Side-chain replacements in a nanobody against a DUF2914 domain

The target is a DUF2914 domain-containing protein from Myxococcota: MKSTRWIVMGLCLALSSTAFAEAAKGDVAAEVKAGTGVEKRAVVGEGTTFPAGTTVWVWSRVKGAEGSVKHVWKRDGNPVWTATLRVGSRLWSTQSRRTIPKAGAWEVDVQTADGASIGTIAFTVQ

The starting binder is a nanobody, numbered sequentially rather than by an antibody scheme: EVQLVESGGGLVQAGGSLRLSCVASGIDFSKSVLAWYRQPPGNERDWVATIDSEDSVEADSVKGRFTVSRDNAKNTLYLQMNSLEPEDTATYYCWDQNDEIWGQGTLVTVSS

Computed backbone of the complex, before any changes:
């Protein structure tokens, strides 16, 4: 699969109380979900609260970007891991995962390669 | 078993039009993310267009000339190609993003 150059601009709008995040600016946005798995590029076990020891999957549907995006995993507001993920067309689903052994507040920020946030999701581990 | 079968390719003069079809079986078609890619002779596959249940996007190189669409009742993905240029000569592939399955391809040759 070949990538083309991407157009990078995203704004993260204020989100409702749901687990979904969507940036509304320009042509670049991501829908973001968390769950206990991903099957055929769709989230399973979707939620925003998980038991300690869960492997949490973060899935994003990226529109308007090509090449790569990043999932920046943050615990209690601090970045702890960045996954760089291939985006093979301007409408593309991709995901990352992490086993989380201890309680905490988590956020995953979906960013373009240039660091612009295009969607987020927050979840807790209890 | 997932199967994607492309058709509609052929020889056409520059400025002409073709419509490609991709008939899918073994998938939940209306919920699938489906795409067209093309492989020009001697080159890698390039993305052409993608459609899902809510949106469609065509690559900038074909925007305004190619339109992706689908018919959920017939489990068929389409690519309408207008204003064809010799640079559009390629094997065109249907791709199912969810299952990561390719079709066999259909050859489009655009002569000047």

The site combines the target's strand residues R61, K63, L91, W92 and S93 with loop residues including K40, R41, E66, S89 and R90. It offers greasy side chains among many positive charges. The binder's CDR2 faces target R61, K63 and L91, while its CDR3 meets target K40, R41 and the stretch from L91 to S93. From the binder's framework, W47 rests against the target's loops and D60 pairs with target R90.

All structures and binding effects here are computed, not measured. Each mutant is built from the incumbent, the best design so far, and compared with it. Residues belong to the binder unless marked as the target's.

Mutant 1. Judged against the starting design, Q97R with N98A confers greatly diminished predicted binding. Originally, Q97 lies against target R41 and W92 and hydrogen-bonds to the backbone of target L91 and S93, while N98 bonds to the backbone of target K40. The mutant cannot be placed reliably. Arginine may be unwelcome beside these positive charges, and alanine has no polar group to offer, but either could be responsible.

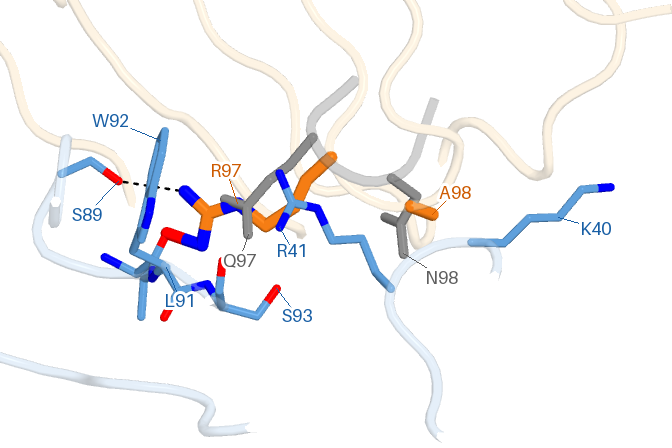
Q97R and N98A near target K40, R41 and W92, with old side chains gray, new ones orange and target residues blue. Here and below, any dashes link polar atoms that lie close in one sampled model; some don't hold up in repeat predictions, and the text doesn't count them.

Mutant 2. With V33I and T50V included, the binder is predicted to outbind the incumbent. In CDR1, V33 only grazes target L91, whereas the longer I33 reaches target R61, L91 and W92. In CDR2, V50 gives up threonine's hydrogen bond to target S89 but stays against target L91. W47 gains a hydrogen bond to target E66, and D55 loses its salt bridge to target R61. Better nonpolar coverage plausibly outweighs the losses. Both replacements are carried forward.

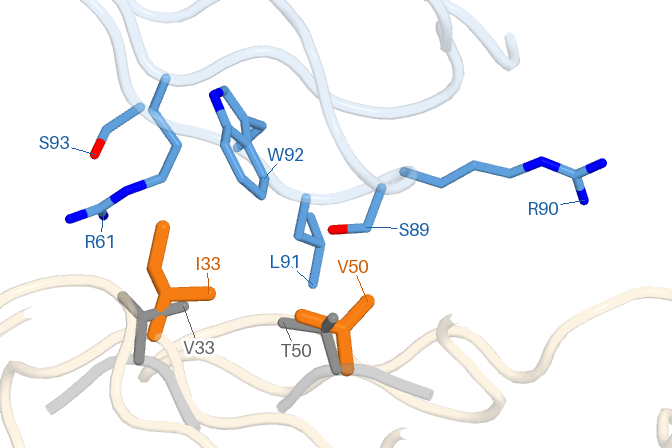
V33I and T50V beside target R61, S89, L91 and W92.

Mutant 3. At first look, S56Y seems to hurt predicted binding badly. S56 sits in CDR2 at the fringe of target L91, and with tyrosine there, no dependable complex emerges. So faint a contact does not explain the loss, though the large ring may crowd the loop.

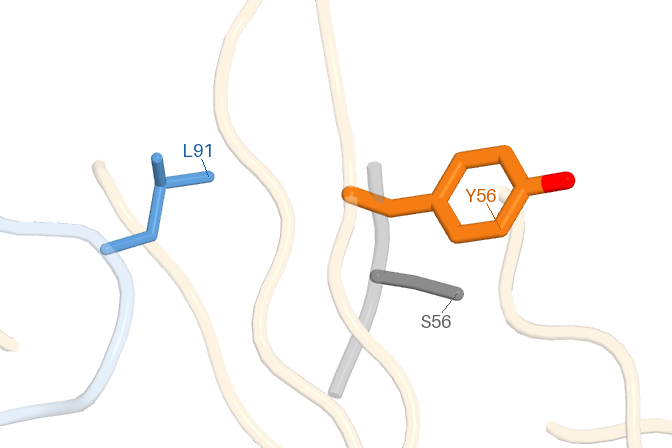
S56Y beside target L91.

Mutant 4. The pair S30E and V57Y probably makes a much better binder, by prediction. Position 30, in CDR1, has no lasting target contact with either residue. In CDR2, Y57 keeps valine's contacts with target R90 and L91 and extends to target K63 and G64. Q97 also adds a hydrogen bond to target R41. A broad ring suits the long stems of lysine and arginine, making Y57 the likelier contributor, although it is not tested alone. Both replacements join the incumbent.

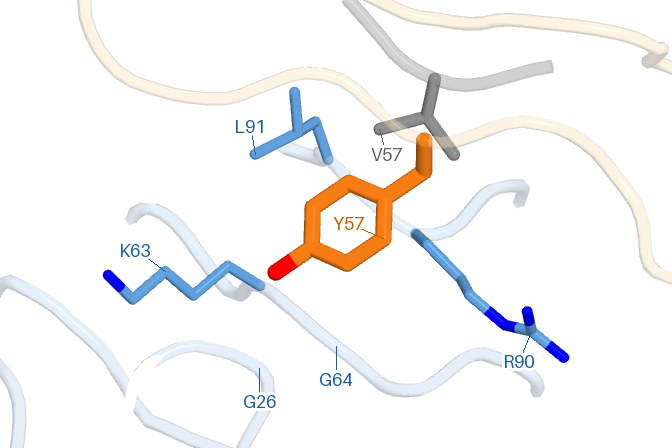
V57Y among target K63, G64, R90 and L91.

Mutant 5. With D52N in place, predicted binding is far weaker than for the incumbent. D52, in CDR2, forms a salt bridge with target R61 and touches target L91. The asparagine mutant finds no trustworthy placement. Since the two side chains are nearly the same size, the inference is that a small polar residue here needs its charge.

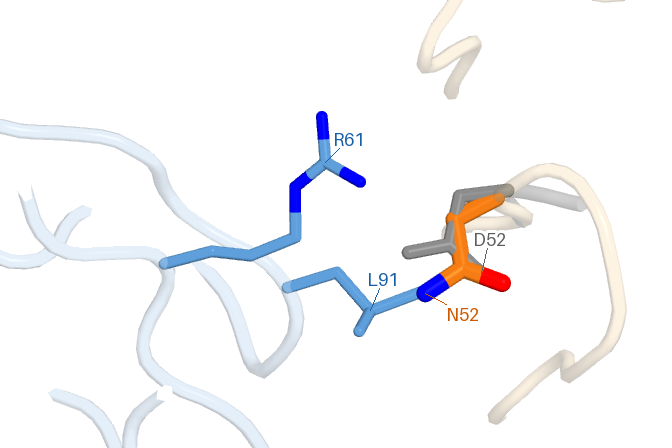
D52N, laid onto the earlier design's pose, near target R61 and L91.

Mutant 6. Relative to the incumbent, K31E with V50A confers diminished predicted binding. Position 31, in CDR1, just brushes target R61 with either charge. A50 still touches target L91, but D55 no longer does, and W47 loses its hydrogen bond to target E66. A new salt bridge from E54 to target K63 does not make up the difference. Alanine may leave the space beside target L91 underfilled, though K31E could share the blame.

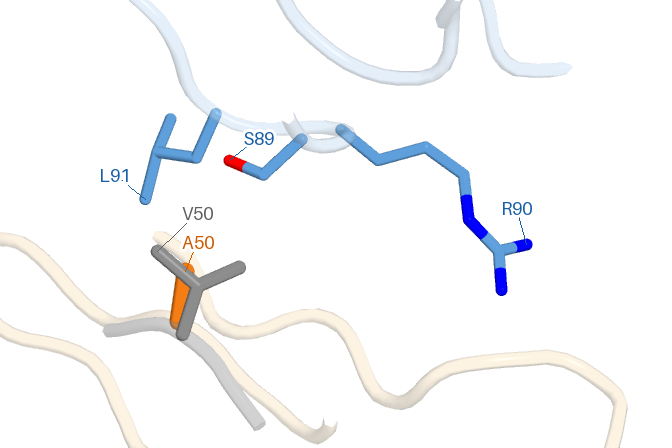
V50A near target S89, R90 and L91.

Mutant 7. Carrying D52F, the binder is expected to outbind the incumbent. The salt bridge to target R61 disappears, and the phenyl ring instead lies against both that arginine and target L91. D55 also regains close contact with target K63. An aromatic face can engage arginine's flat, charged tip while covering a leucine, which may explain why phenylalanine can do without the charge when asparagine cannot. F52 is carried forward.

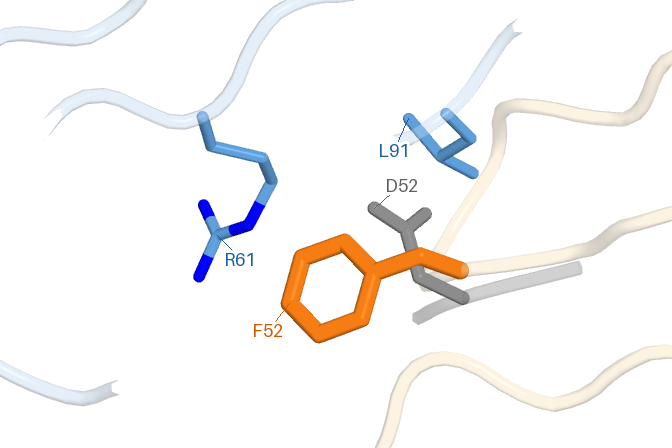
D52F beside target R61 and L91.

Mutant 8. Q97E seems to hurt binding in the model. Glutamate forms a salt bridge with target R41 and bonds to target S93, but loses glutamine's contact with target W92 and its hydrogen bond to the backbone of target L91. N98 also releases target K40. Glutamine's amide can donate hydrogen bonds, as a carboxylate cannot, and that ability appears to be worth more here than a charge pair.

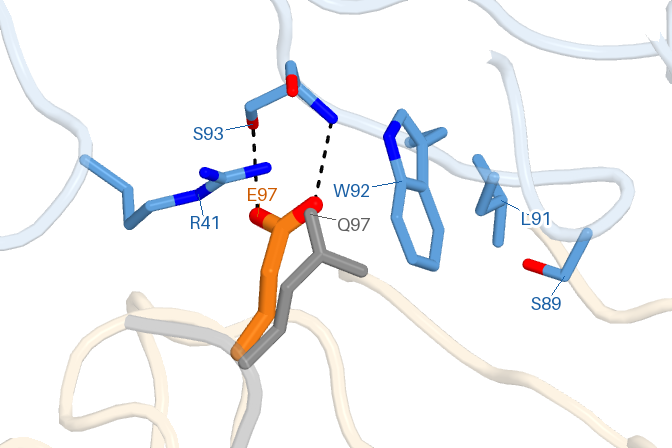
Q97E among target R41, L91, W92 and S93.

Mutant 9. F52I is predicted to make a much worse binder. Where F52 covers target R61 and L91, isoleucine leaves the complex without a convincing arrangement. Hydrophobicity alone is apparently not enough: this branched side chain offers the arginine neither a ring nor an opposite charge.

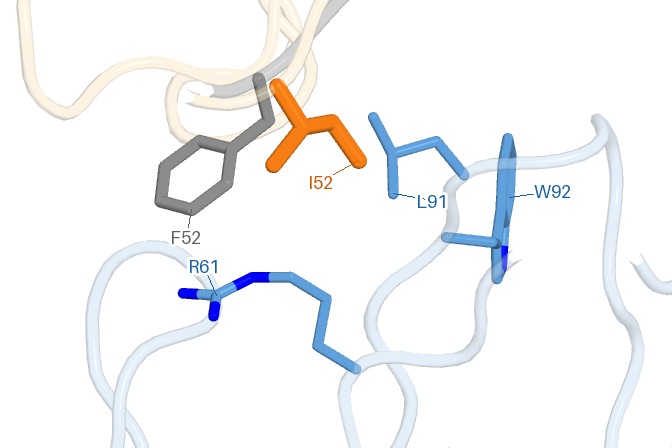
F52I, laid onto the earlier design's pose, near target R61, L91 and W92.

Mutant 10. With N98I and D99Y in CDR3, modelled binding is far weaker than for the incumbent. I98 touches target K40 and R41, and Y99 leans on target K40, but N98's hydrogen bond and D99's salt bridge to that lysine are gone. I33 also parts from target W92. This edge of the site seems to prefer polar partners to bulk, although the two effects cannot be separated.

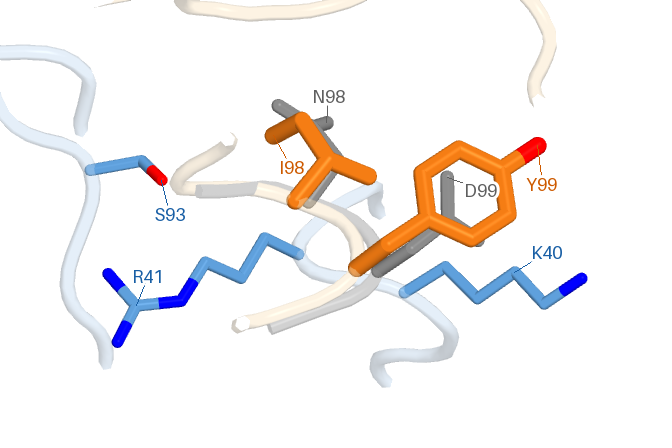
N98I and D99Y near target K40, R41 and S93.

Mutant 11. Set against the incumbent, D55G with E100I confers sharply diminished predicted binding. D55 ordinarily touches target L91 and pairs with target K63, while E100, in CDR3, pairs with target R41. The mutant's position on the target is uncertain. It removes acids facing a positive surface, and glycine may also loosen CDR2, but neither replacement is isolated.

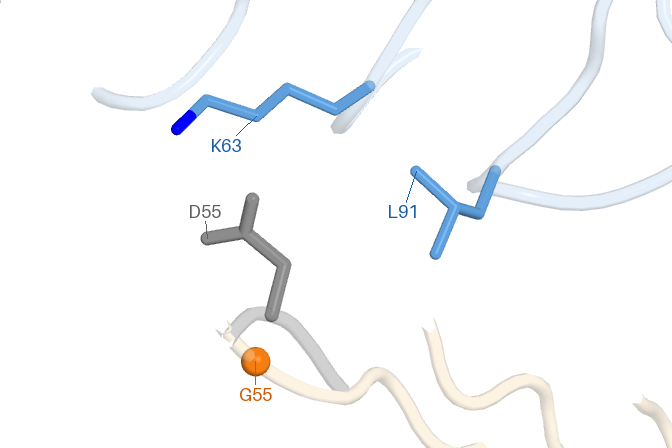
D55G, laid onto the earlier design's pose, near target K63 and L91.

Mutant 12. When W95D and N98D are included, the binder is predicted to fall far short of the incumbent. W95, in CDR3, rests against target W92, whereas D95 makes no sustained contact. D98 merely skims target R41, without asparagine's bond to target K40, and F52 slips off target L91. Added negative charge apparently cannot stand in for the lost aromatic contact and hydrogen bond.

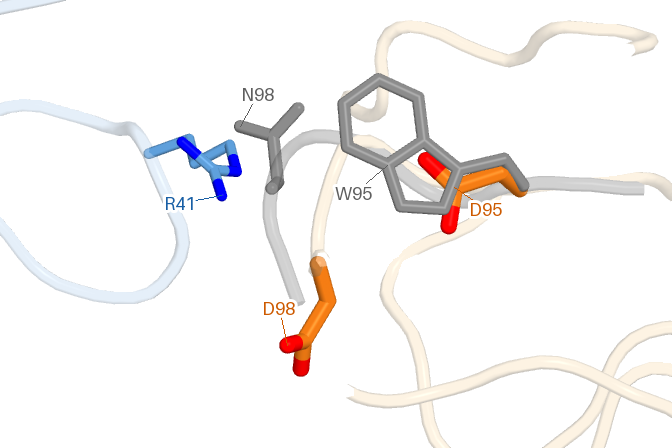
N98D and W95D with target R41, the old binder laid onto the new pose.

Mutant 13. F52D with Y57F looks binding-neutral in the prediction. D52 restores its salt bridge to target R61, and D55 pairs with that arginine too. F57 retains target K63, G64 and R90 but loses target L91. Since D52F helped earlier, Y57F may be offsetting the reversal, though only the pair is tested. In this setting the tyrosine hydroxyl appears dispensable. The incumbent keeps F52 and Y57.

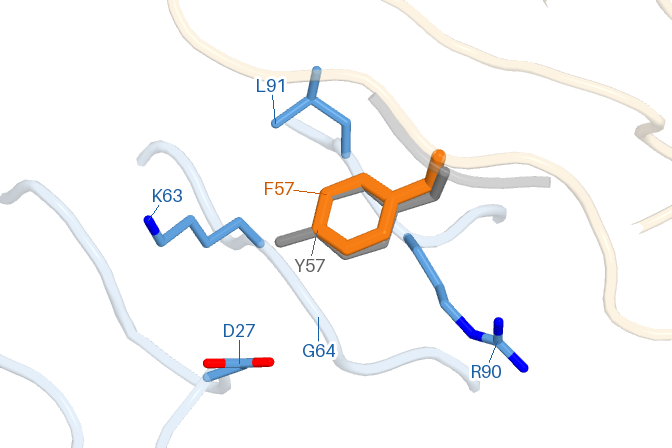
Y57F among target K63, G64, R90 and L91.

Mutant 14. Y57D is probably a much worse binder, according to the model. The ring's contacts with target K63, G64, R90 and L91 shrink to a glancing touch on target R90. W47 loses its bond to target E66, and the binder's own K63 comes close to the like-charged target R90. Despite the positive neighbours, position 57 seems to need breadth more than charge.

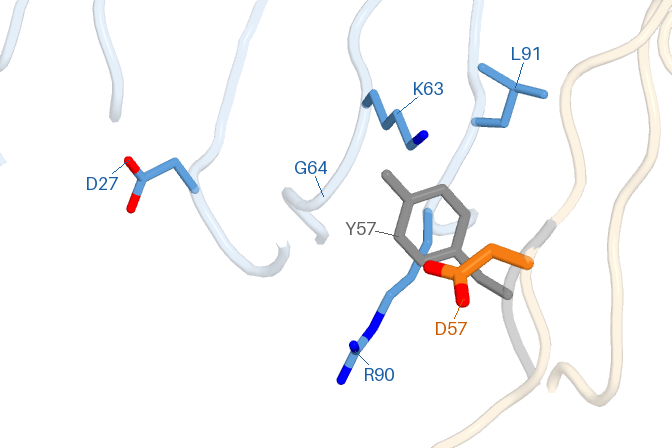
Y57D near target K63, G64, R90 and L91.

Mutant 15. With I51F and D99Y in place, binding is expected to be far weaker than for the incumbent. I51, in CDR2, hardly meets target L91, while D99 forms a salt bridge with target K40. No reliable binding geometry emerges for the mutant. A bulkier residue 51 could disturb the nanobody's own core. D99Y has now appeared in two unfavorable pairs, which is suggestive without proving it the cause.

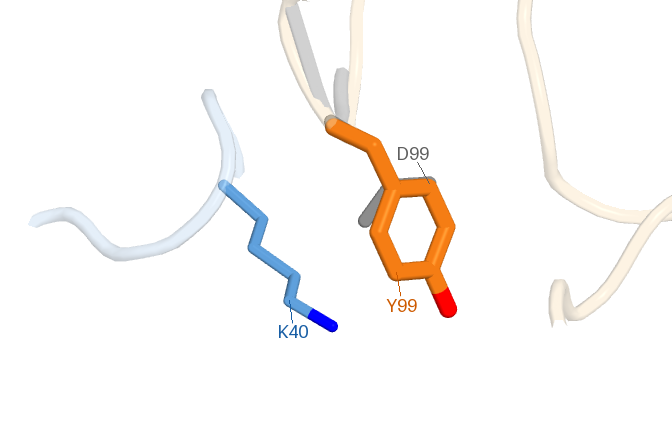
D99Y, laid onto the earlier design's pose, beside target K40.

Mutant 16. Compared with the incumbent, V50Y with Y57E confers greatly diminished predicted binding. Y50 touches target R90 as well as L91, and E57 forms a salt bridge with target R90. However, position 57 abandons target K63, G64 and L91, W47 leaves target E66, and I33 leaves target W92. The missing ring fits the Y57D result, and a bulky residue 50 may also displace its neighbours.

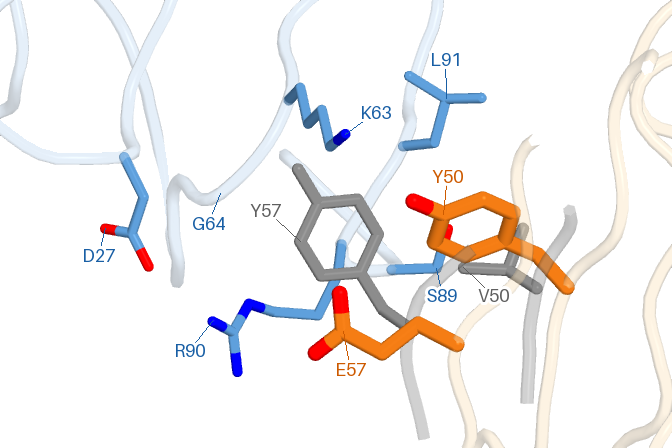
Y57E and V50Y near target K63, G64, R90 and L91.

Mutant 17. With E100D included, the binder is predicted to track the incumbent closely. The shorter aspartate loses the salt bridge to target R41 and finds no other regular partner. That bridge therefore seems to contribute little, at least while the negative charge remains. The incumbent keeps E100.

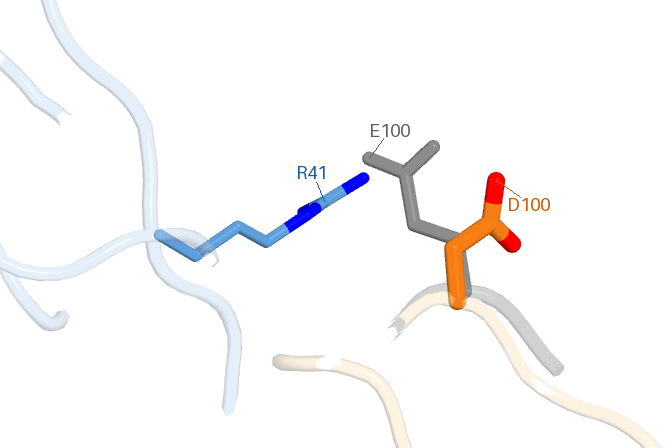
E100D near target R41.

Mutant 18. I51K with F52I appears to hurt predicted binding severely. I51 has only marginal contact with target L91, while F52 covers target R61 and L91, and the mutant cannot be positioned with any certainty. F52I alone already causes a large loss, so little can be concluded about the lysine.

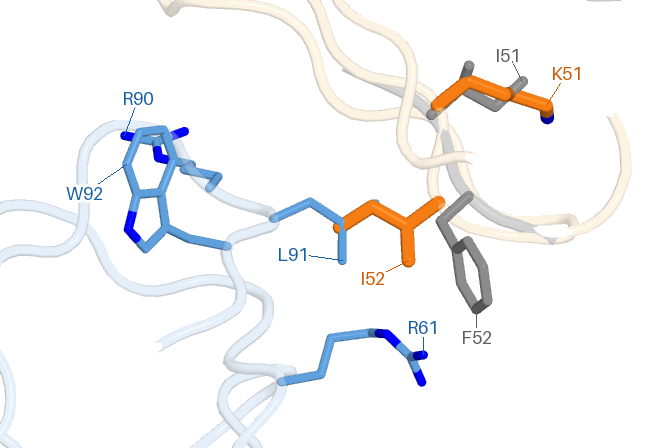
F52I and I51K, laid onto the earlier design's pose, near target R61, L91 and W92.

The best design overall is mutant 7, which carries S30E, V33I, T50V, D52F and V57Y. Its interface is modelled with confidence, and it is predicted to bind far better than the starting nanobody.

Final sequence: EVQLVESGGGLVQAGGSLRLSCVASGIDFEKSILAWYRQPPGNERDWVAVIFSEDSYEADSVKGRFTVSRDNAKNTLYLQMNSLEPEDTATYYCWDQNDEIWGQGTLVTVSS

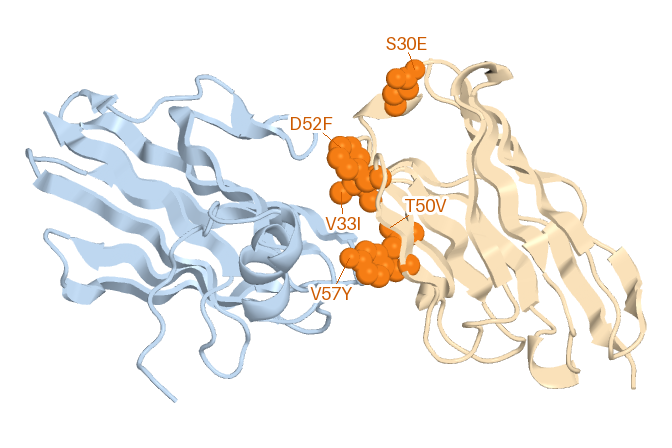
The final complex, with the target pale blue, the binder pale orange and side chains that differ from the start as orange spheres.

For this target, the predictions favor nonpolar coverage of its L91, W92 and neighbouring basic side chains. On the binder, that means medium-sized aliphatic residues at 33 and 50, supported as a pair, and an aromatic ring at 57. Position 52, facing target R61, does best with phenylalanine in a direct comparison, with aspartate a workable alternative. W95 against target W92 also looks worth keeping.

Around that patch, the predictions favor specific polar partners: glutamine at 97 for the target's backbone and R41, and, on evidence from paired replacements, N98 and D99 for target K40 and D55 for target K63. W47 and D60 contribute framework contacts but are never varied. Position 100 accepts either acid.

The choices to avoid, by prediction, are asparagine or isoleucine at 52, tyrosine at 56, an acid at 57 and glutamate at 97. Although the site is rich in positive charge, the models do not favor gaining a salt bridge at the cost of the ring at 57 or the amide at 97.